Nanobody design review: a PepSY domain-containing protein from Laribacter

The starting design is a 122-residue nanobody (VHH) that finds no well-defined position on its target, a PepSY domain-containing protein from Laribacter. All structures and binding changes here come from computational predictions of the interface, and none is measured.

Target sequence: MSPAPYAVALLAFSSTPVLADPPATPCTQAPRSEWMSDEKLLTAVRQQGYKLKRFDMERNCAEVEGWNAQGARVELRLDPTSARVVSCKYK

Starting nanobody: QVQLAESGGGLVQAGGSLRLSCAASGRTYIIFLMGWFRQAPGKERDFVAGITLSYGITYYADSVKGRFTITRDNYKNTLYLQMDSLKPEDTAVYYCKGKRFDLVTGLIDEVWGQGTLVTVSS

Predicted structure:
């Protein structure tokens, strides 16, 4: 168990311009032969408790817009080999 | 509700070409796999070609490889089958099929078009 981090005083810059989003990183380096089918990915996302509004494949990620079990809007990026959620943004 | 609507069938001489289209309509589903099947008179419905939503992976029956090309326009939600070097054996009713994920229920089912007749004369 690492020691508690020392407090970092973050200067809030309310007037700071919004930085451009970085390019999305791939969710996997595995070849496409190891990826789950779209059907299995959609089913796995649903089984993890998410409801879907949109599903796309981009940059070796499955990308989902939808809602979590509490009804909050989310954007997910998933590893297409396992359906593991790599990132989740709340909207 | 969603429907698949085929078009582009007709009469063509052997060696000729046709392009079939399949338009999908509706907004409460994701069609994650689309394909073409055909049924010649007195025969079972056979797989011709398929394409996935993700990265457009294509599959072809051996009998049509090199002659048929399946493509999908995701903006128009339309499936195409370019058929070249047609043979009399290609004569059949061609059906569009989609596997869909219902965004409301999460259920997966299949949907078929009504078919379009392709006749290849010798």
């Amino acid at each position: 168990m690492s020691p508690a981090p020392y407090a970092v005083a973050l200067l809030a810059f309310s007037s700071t311009p919004v930085l451009a989003d970085p390019p999305a990183t791939p969710c996997t380096q595995a070849p496409r032969s190891e990826w789950m089918s779209d059907e299995k990915l959609l089913t796995a996302v649903r089984q993890q408790g998410y409801k879907l509004k949109r599903f796309d494949m981009e940059r070796n990620c499955a990308e989902v817009e939808g809602w979590n079990a509490q009804g909050a809007r989310v954007e997910l990026r998933l590893d297409p080999t396992s359906a593991r959620v790599v990132s989740c943004k709340y909207k | 509700q969603v429907q698949l609507a085929e078009s582009g069938g007709g009469l063509v001489q052997a060696g000729g070409s046709l392009r079939l289209s399949c338009a999908a309509s509706g907004r409460t589903y994701i069609i994650f796999l689309m394909g073409w099947f055909r049924q010649a008179p007195g025969k079972e419905r056979d797989f011709v070609a398929g394409i996935t939503l993700s990265y457009g992976i294509t599959y072809y029956a051996d009998s049509v490889k090199g002659r048929f090309t399946i493509t999908r326009d995701n903006y128009k939600n339309t499936l195409y089958l370019q058929m070249d070097s047609l043979k009399p054996e290609d004569t059949a009713v061609y059906y569009c099929k989609g596997k869909r994920f219902d965004l409301v229920t999460g259920l997966i089912d299949e949907v078929w078009g009504q078919g379009t007749l392709v006749t290849v004369s010798s």

Residues are numbered sequentially along each chain, without an antibody numbering scheme. Mutations are always in the binder.

Variant 1. It seems from the prediction that F32I, T52V, S54T and L103E, placed together in the starting design, are unfavorable to binding. They remove a ring from CDR1, make CDR2 more hydrophobic and put an acid in CDR3. Neither design docks convincingly, so there are no dependable contacts to explain the loss.

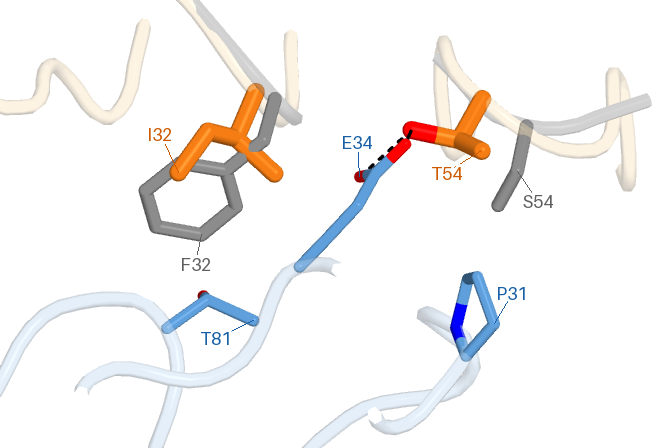
S54T and F32I are shown with target P31, E34 and T81, with old side chains gray, new ones orange and target residues blue. In every panel, a dashed line is a polar contact in that particular model; the discussion ignores those that don't recur across predictions.

Variant 2. With I30T, F32I, Y55L and G106K present, the binder's predicted hold on the target loosens. Aromatic rings in CDR1 and CDR2 become aliphatic, position 30 turns polar and CDR3 gains a positive charge. Placement remains uncertain, and although F32I recurs, it cannot be singled out as the cause.

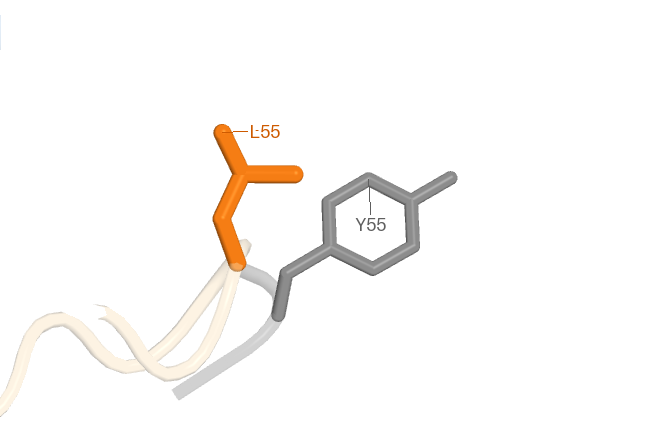
Y55L is shown, with no target residue close enough to draw.

Variant 3. The binder receives T52Y, L53M, L103Q and T105W, and the computed outcome for binding is a decline. Large rings replace threonines in CDR2 and CDR3, offering more surface to bury, but no reliable interface forms.

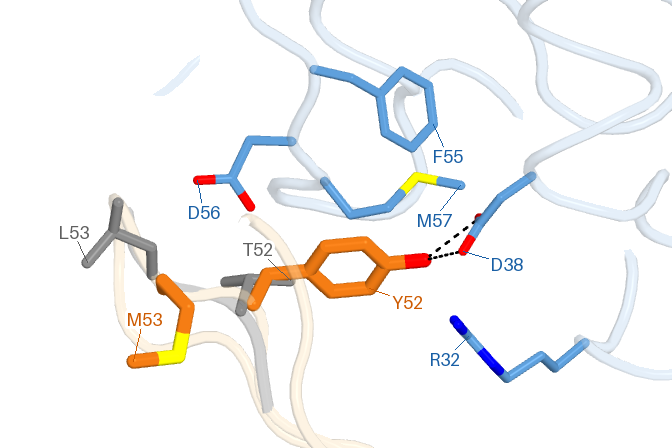
T52Y and L53M are shown with target R32, D38, F55, D56 and M57.

Variant 4. For the binder in complex with the target, L103T is predicted to be roughly affinity-neutral. A smaller, polar side chain replaces a CDR3 leucine without settling the binder's position. The starting design remains the best design so far.

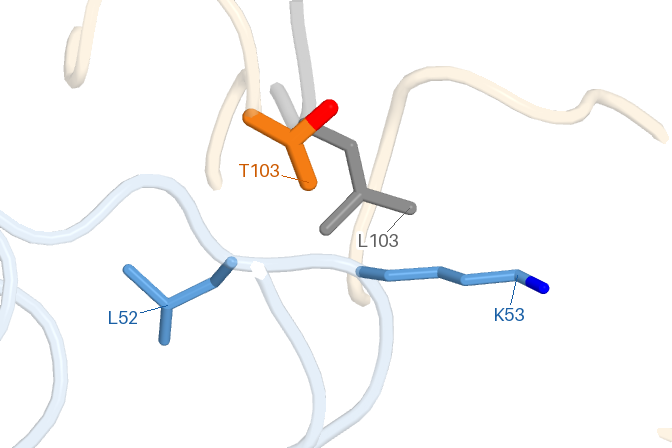
L103T is shown with target L52 and K53.

Variant 5. The thing to know about S54E, Y55W and G106D is that together they weaken the modelled interaction. CDR2 gains an acid and a larger ring, while CDR3 trades a flexible glycine for another acid. With docking unresolved, the effects of charge and size cannot be separated.

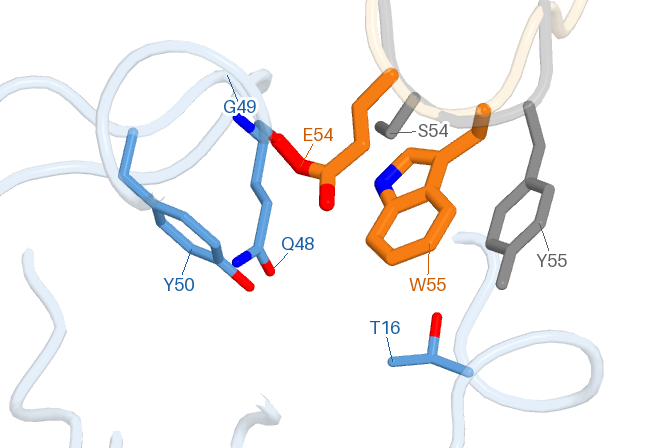
Y55W and S54E are shown with target T16, Q48, G49 and Y50.

Variant 6. By the model's reckoning, the variant with F32G, L53R, S54G and V104I is a weaker binder than the best design so far. The glycines strip side chains from CDR1 and CDR2 and may make those loops more mobile, though no trustworthy contacts support that explanation.

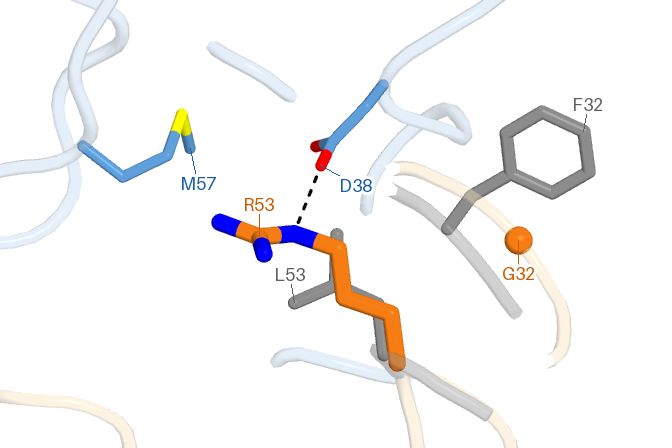
F32G and L53R are shown with target D38 and M57.

Variant 7. It seems that I30D, S54N, Y55D and F101H, placed in the best design so far, are unfavorable to predicted binding. Each CDR gives up a hydrophobic or aromatic side chain for a more polar one. That could make burial costlier, but the binder's location is still undetermined.

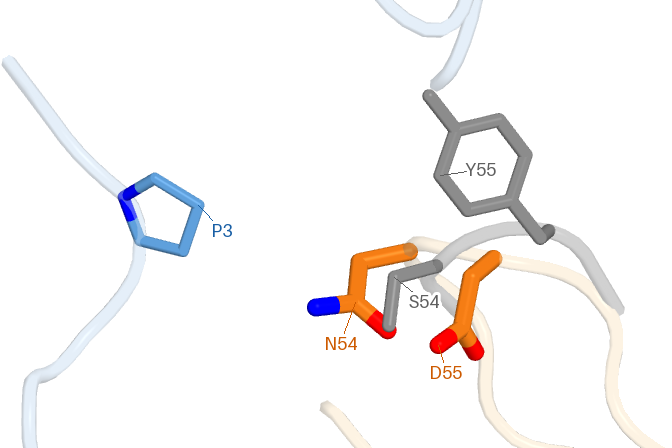
Y55D and S54N are shown with target P3.

Variant 8. With T52Y, L53F, T105A and G106F present, the binder's hold is expected to loosen. These mutations add aromatic rings to CDR2 and CDR3. As in variant 3, the extra bulk yields no credible binding mode.

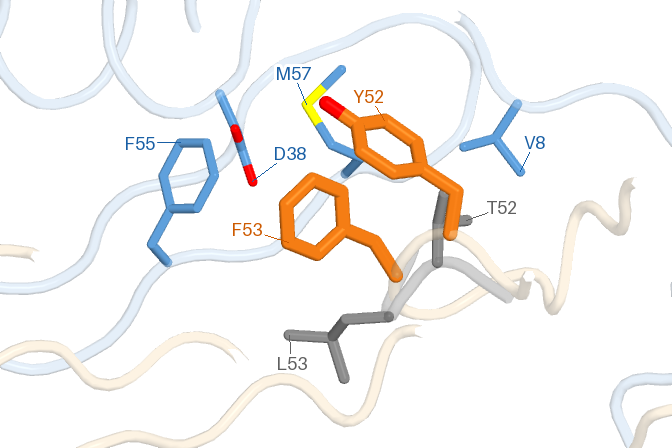
L53F and T52Y are shown with target V8, D38, F55 and M57.

Variant 9. The binder takes L53H, Y55N and F101D, and the modelled outcome is a decline in binding. CDR2 becomes more polar and a CDR3 ring becomes an acid. The complex is too uncertain to show which change matters.

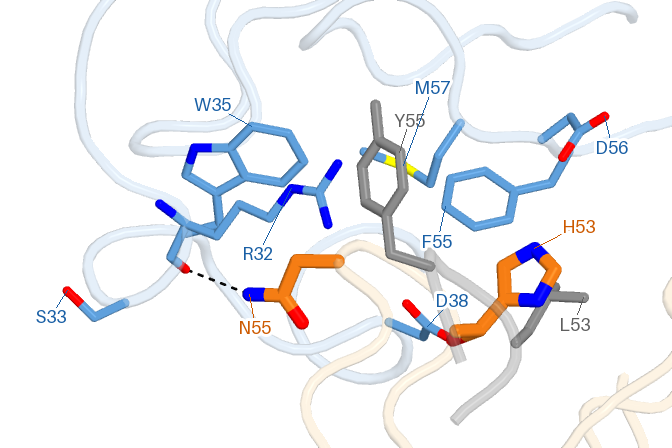
Y55N and L53H are shown with target R32, S33, W35, D38, F55, D56 and M57.

Variant 10. In complex with the target, the combination of L53M, K99R and G106A is predicted to reduce affinity. These are mild substitutions, keeping position 53 hydrophobic, 99 positive and 106 small. They leave the docking ambiguous and the loss unexplained, and the starting design still stands.

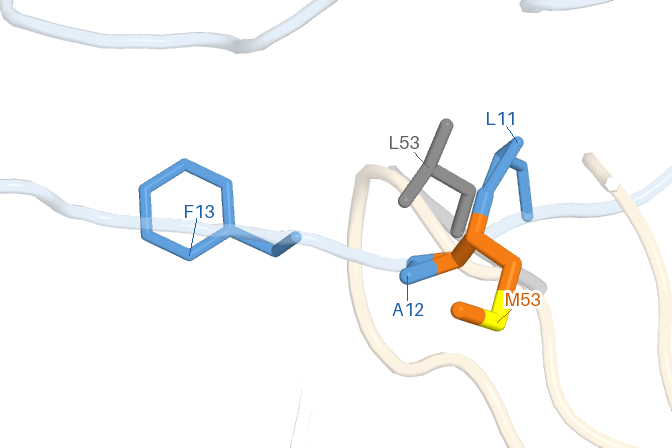
L53M is shown with target L11, A12 and F13.

Variant 11. The thing to know about L53K, R100Y, L103T and V104I is that together they greatly strengthen the predicted interaction. The binder now has a defined position. In CDR2, its K53 lies against target F55 and forms a salt bridge with target D56, suiting a strand that offers a ring beside an acid. In CDR3, binder T103 rests on target L52, while Y100 and I104 make no persistent contact. L103T did little alone, so the gain presumably needs at least one of the other mutations. All four are carried forward.

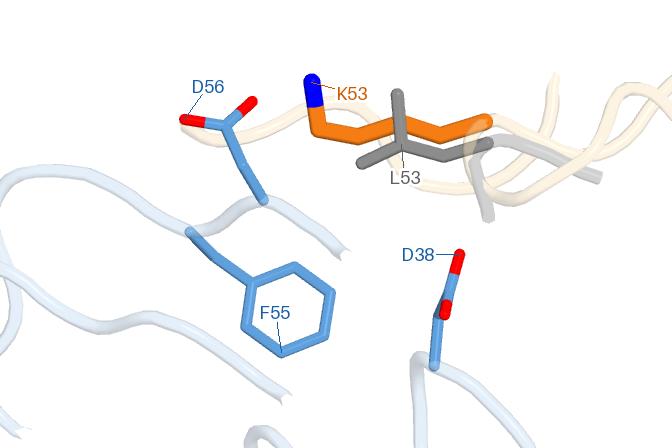
L53K is shown with target D38, F55 and D56.

Variant 12. By the model's reckoning, adding F32M, Y55S, F101N and T105R makes a far weaker binder than the best design so far, and the defined position is lost. Beforehand, binder F32 sits against D38, E39 and L42 of the target helix, Y55 against target R32, W35 and M57, and F101 against target L42, R46 and L52. Binder T105 only grazes target R46. Removing all three rings probably sacrifices too much packing, and an arginine near target R46 might add repulsion. Variant 11 is kept.

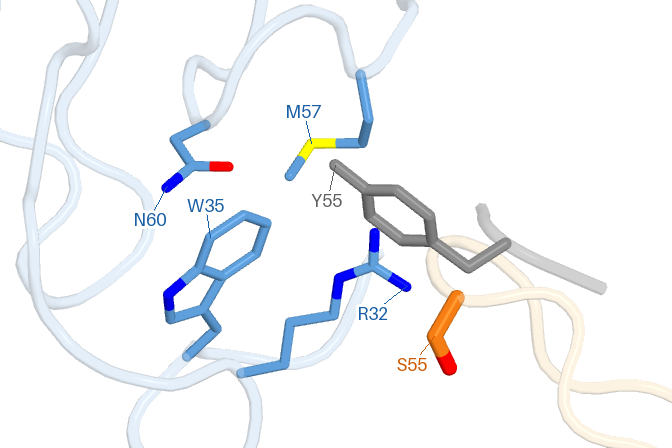
Y55S is shown with target R32, W35, M57 and N60.

Variant 13. It seems that T28D, K53L and Y55R, placed in the best design so far, are favorable to modelled binding. Binder R55 keeps the tyrosine's packing on target M57 and gives up that on R32 and W35. In exchange it forms a salt bridge with target D38 and a hydrogen bond to the backbone of target M36. Arginine's long stem and charged tip appear to suit this mixed patch.

Binder position 53 returns to leucine and loses its contacts with target F55 and D56, so that salt bridge is dispensable here. Position 28 in CDR1 has no lasting contact before or after. Elsewhere, binder I30 gains packing on target K53, while backbone hydrogen bonds from binder S54 to target D38 and binder G106 to target R46 disappear. Y55R is the likeliest source of the gain, but it is not tested alone. All three mutations are carried forward.

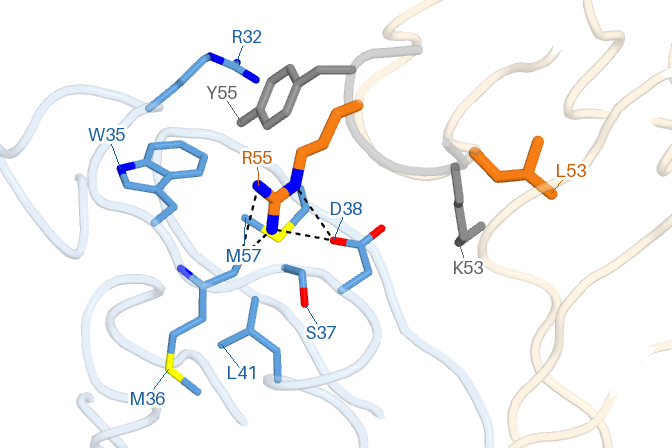
Y55R and K53L are shown with target R32, W35, M36, S37, D38, L41 and M57.

Variant 14. With S54A, F101P, T103I and I104V present, the predicted hold loosens sharply, and the binder no longer docks reliably. Binder S54 had hydrogen-bonded to target D38 while nestling against F55 and M57, and alanine lacks its hydroxyl. Proline removes the F101 ring from target L42, R46 and L52 and may distort CDR3. The other mutations alter binder T103, on target L52, and I104, which only brushes target R46 and K51. The lost hydroxyl and ring are plausible causes, though neither is isolated. Variant 13 is kept.

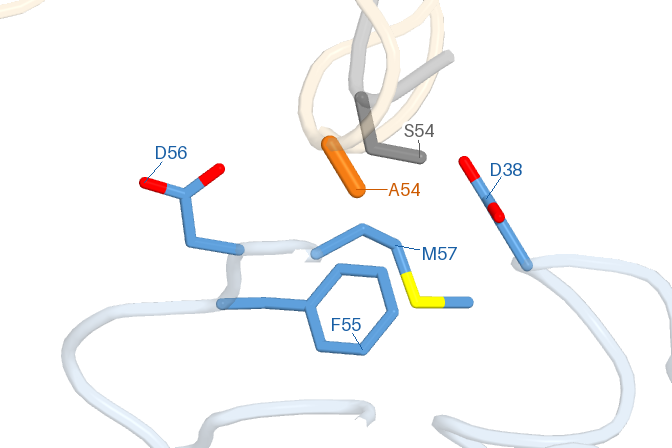
S54A is shown with target D38, F55, D56 and M57.

Variant 15. The binder receives D109G, and the computed outcome for binding is an improvement. Neither residue at this CDR3 position stays in contact with the target, so contacts do not explain the gain. Glycine may let the loop settle more easily, or removing an acid may ease the approach to target D38 and E39. The mutation is carried forward.

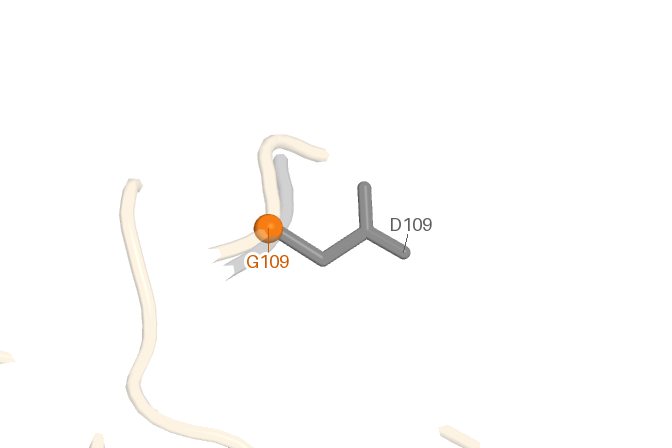
D109G is shown, with no target residue near enough to draw.

Variant 16. For the binder in complex with the target, E110D is predicted to reduce affinity greatly. It keeps the charge and shortens a CDR3 side chain that has no stable target contact in either form. Other contacts shift: binder I30 leaves target K53, and binder S54 loses packing on target F55 and D56. Meanwhile, S54 regains its backbone hydrogen bond to target D38 and binder R55 meets target W35. This suggests an indirect effect on how the loops are seated, and the mutation is dropped.

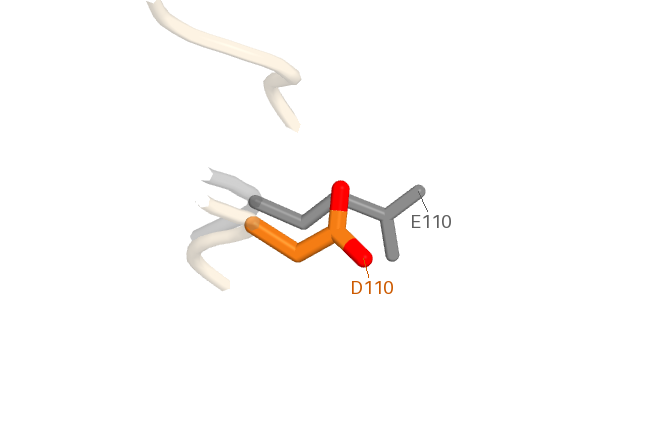
E110D is shown, with no target residue within drawing range.

Variant 15 is the best design overall, with a confidently modelled interface and far better predicted binding than the start. It carries T28D, Y55R, R100Y, L103T, V104I and D109G.

Final nanobody: QVQLAESGGGLVQAGGSLRLSCAASGRDYIIFLMGWFRQAPGKERDFVAGITLSRGITYYADSVKGRFTITRDNYKNTLYLQMDSLKPEDTAVYYCKGKYFDTITGLIGEVWGQGTLVTVSS

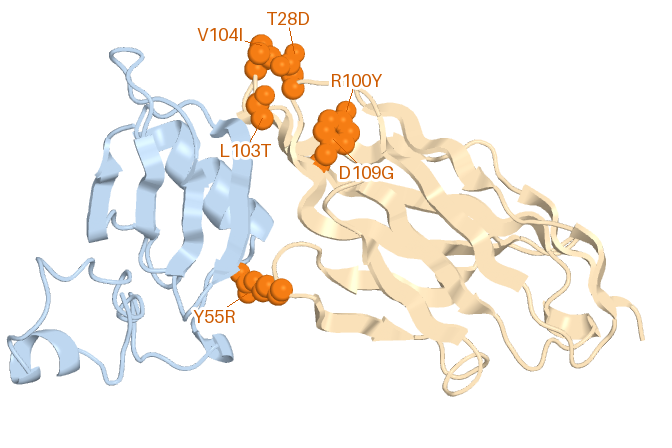
The final complex shows the target in pale blue, the binder in pale orange and side chains that differ from the start as orange spheres.

The predictions favor a binder that covers the target's helix and neighboring strand with hydrophobic side chains. Binder I30 spans target L42 and L52 through F55, and the rings of binder F32 and F101 both meet target L42. Binder T103 adds packing on target L52, I108 lies on target E39, and I104 makes a backbone hydrogen bond to target R46. The target's acids favor positive or hydrogen-bonding partners: binder R55 and the small, polar S54 for D38, and binder K99 for E39. Most of these preferences are inferred from contacts and grouped mutations.

Away from the interface, single mutations support glycine at binder position 109 and glutamate at 110. The predictions argue against shortening E110, and against sets of mutations that remove the rings at 32 and 101 or the hydroxyl at 54.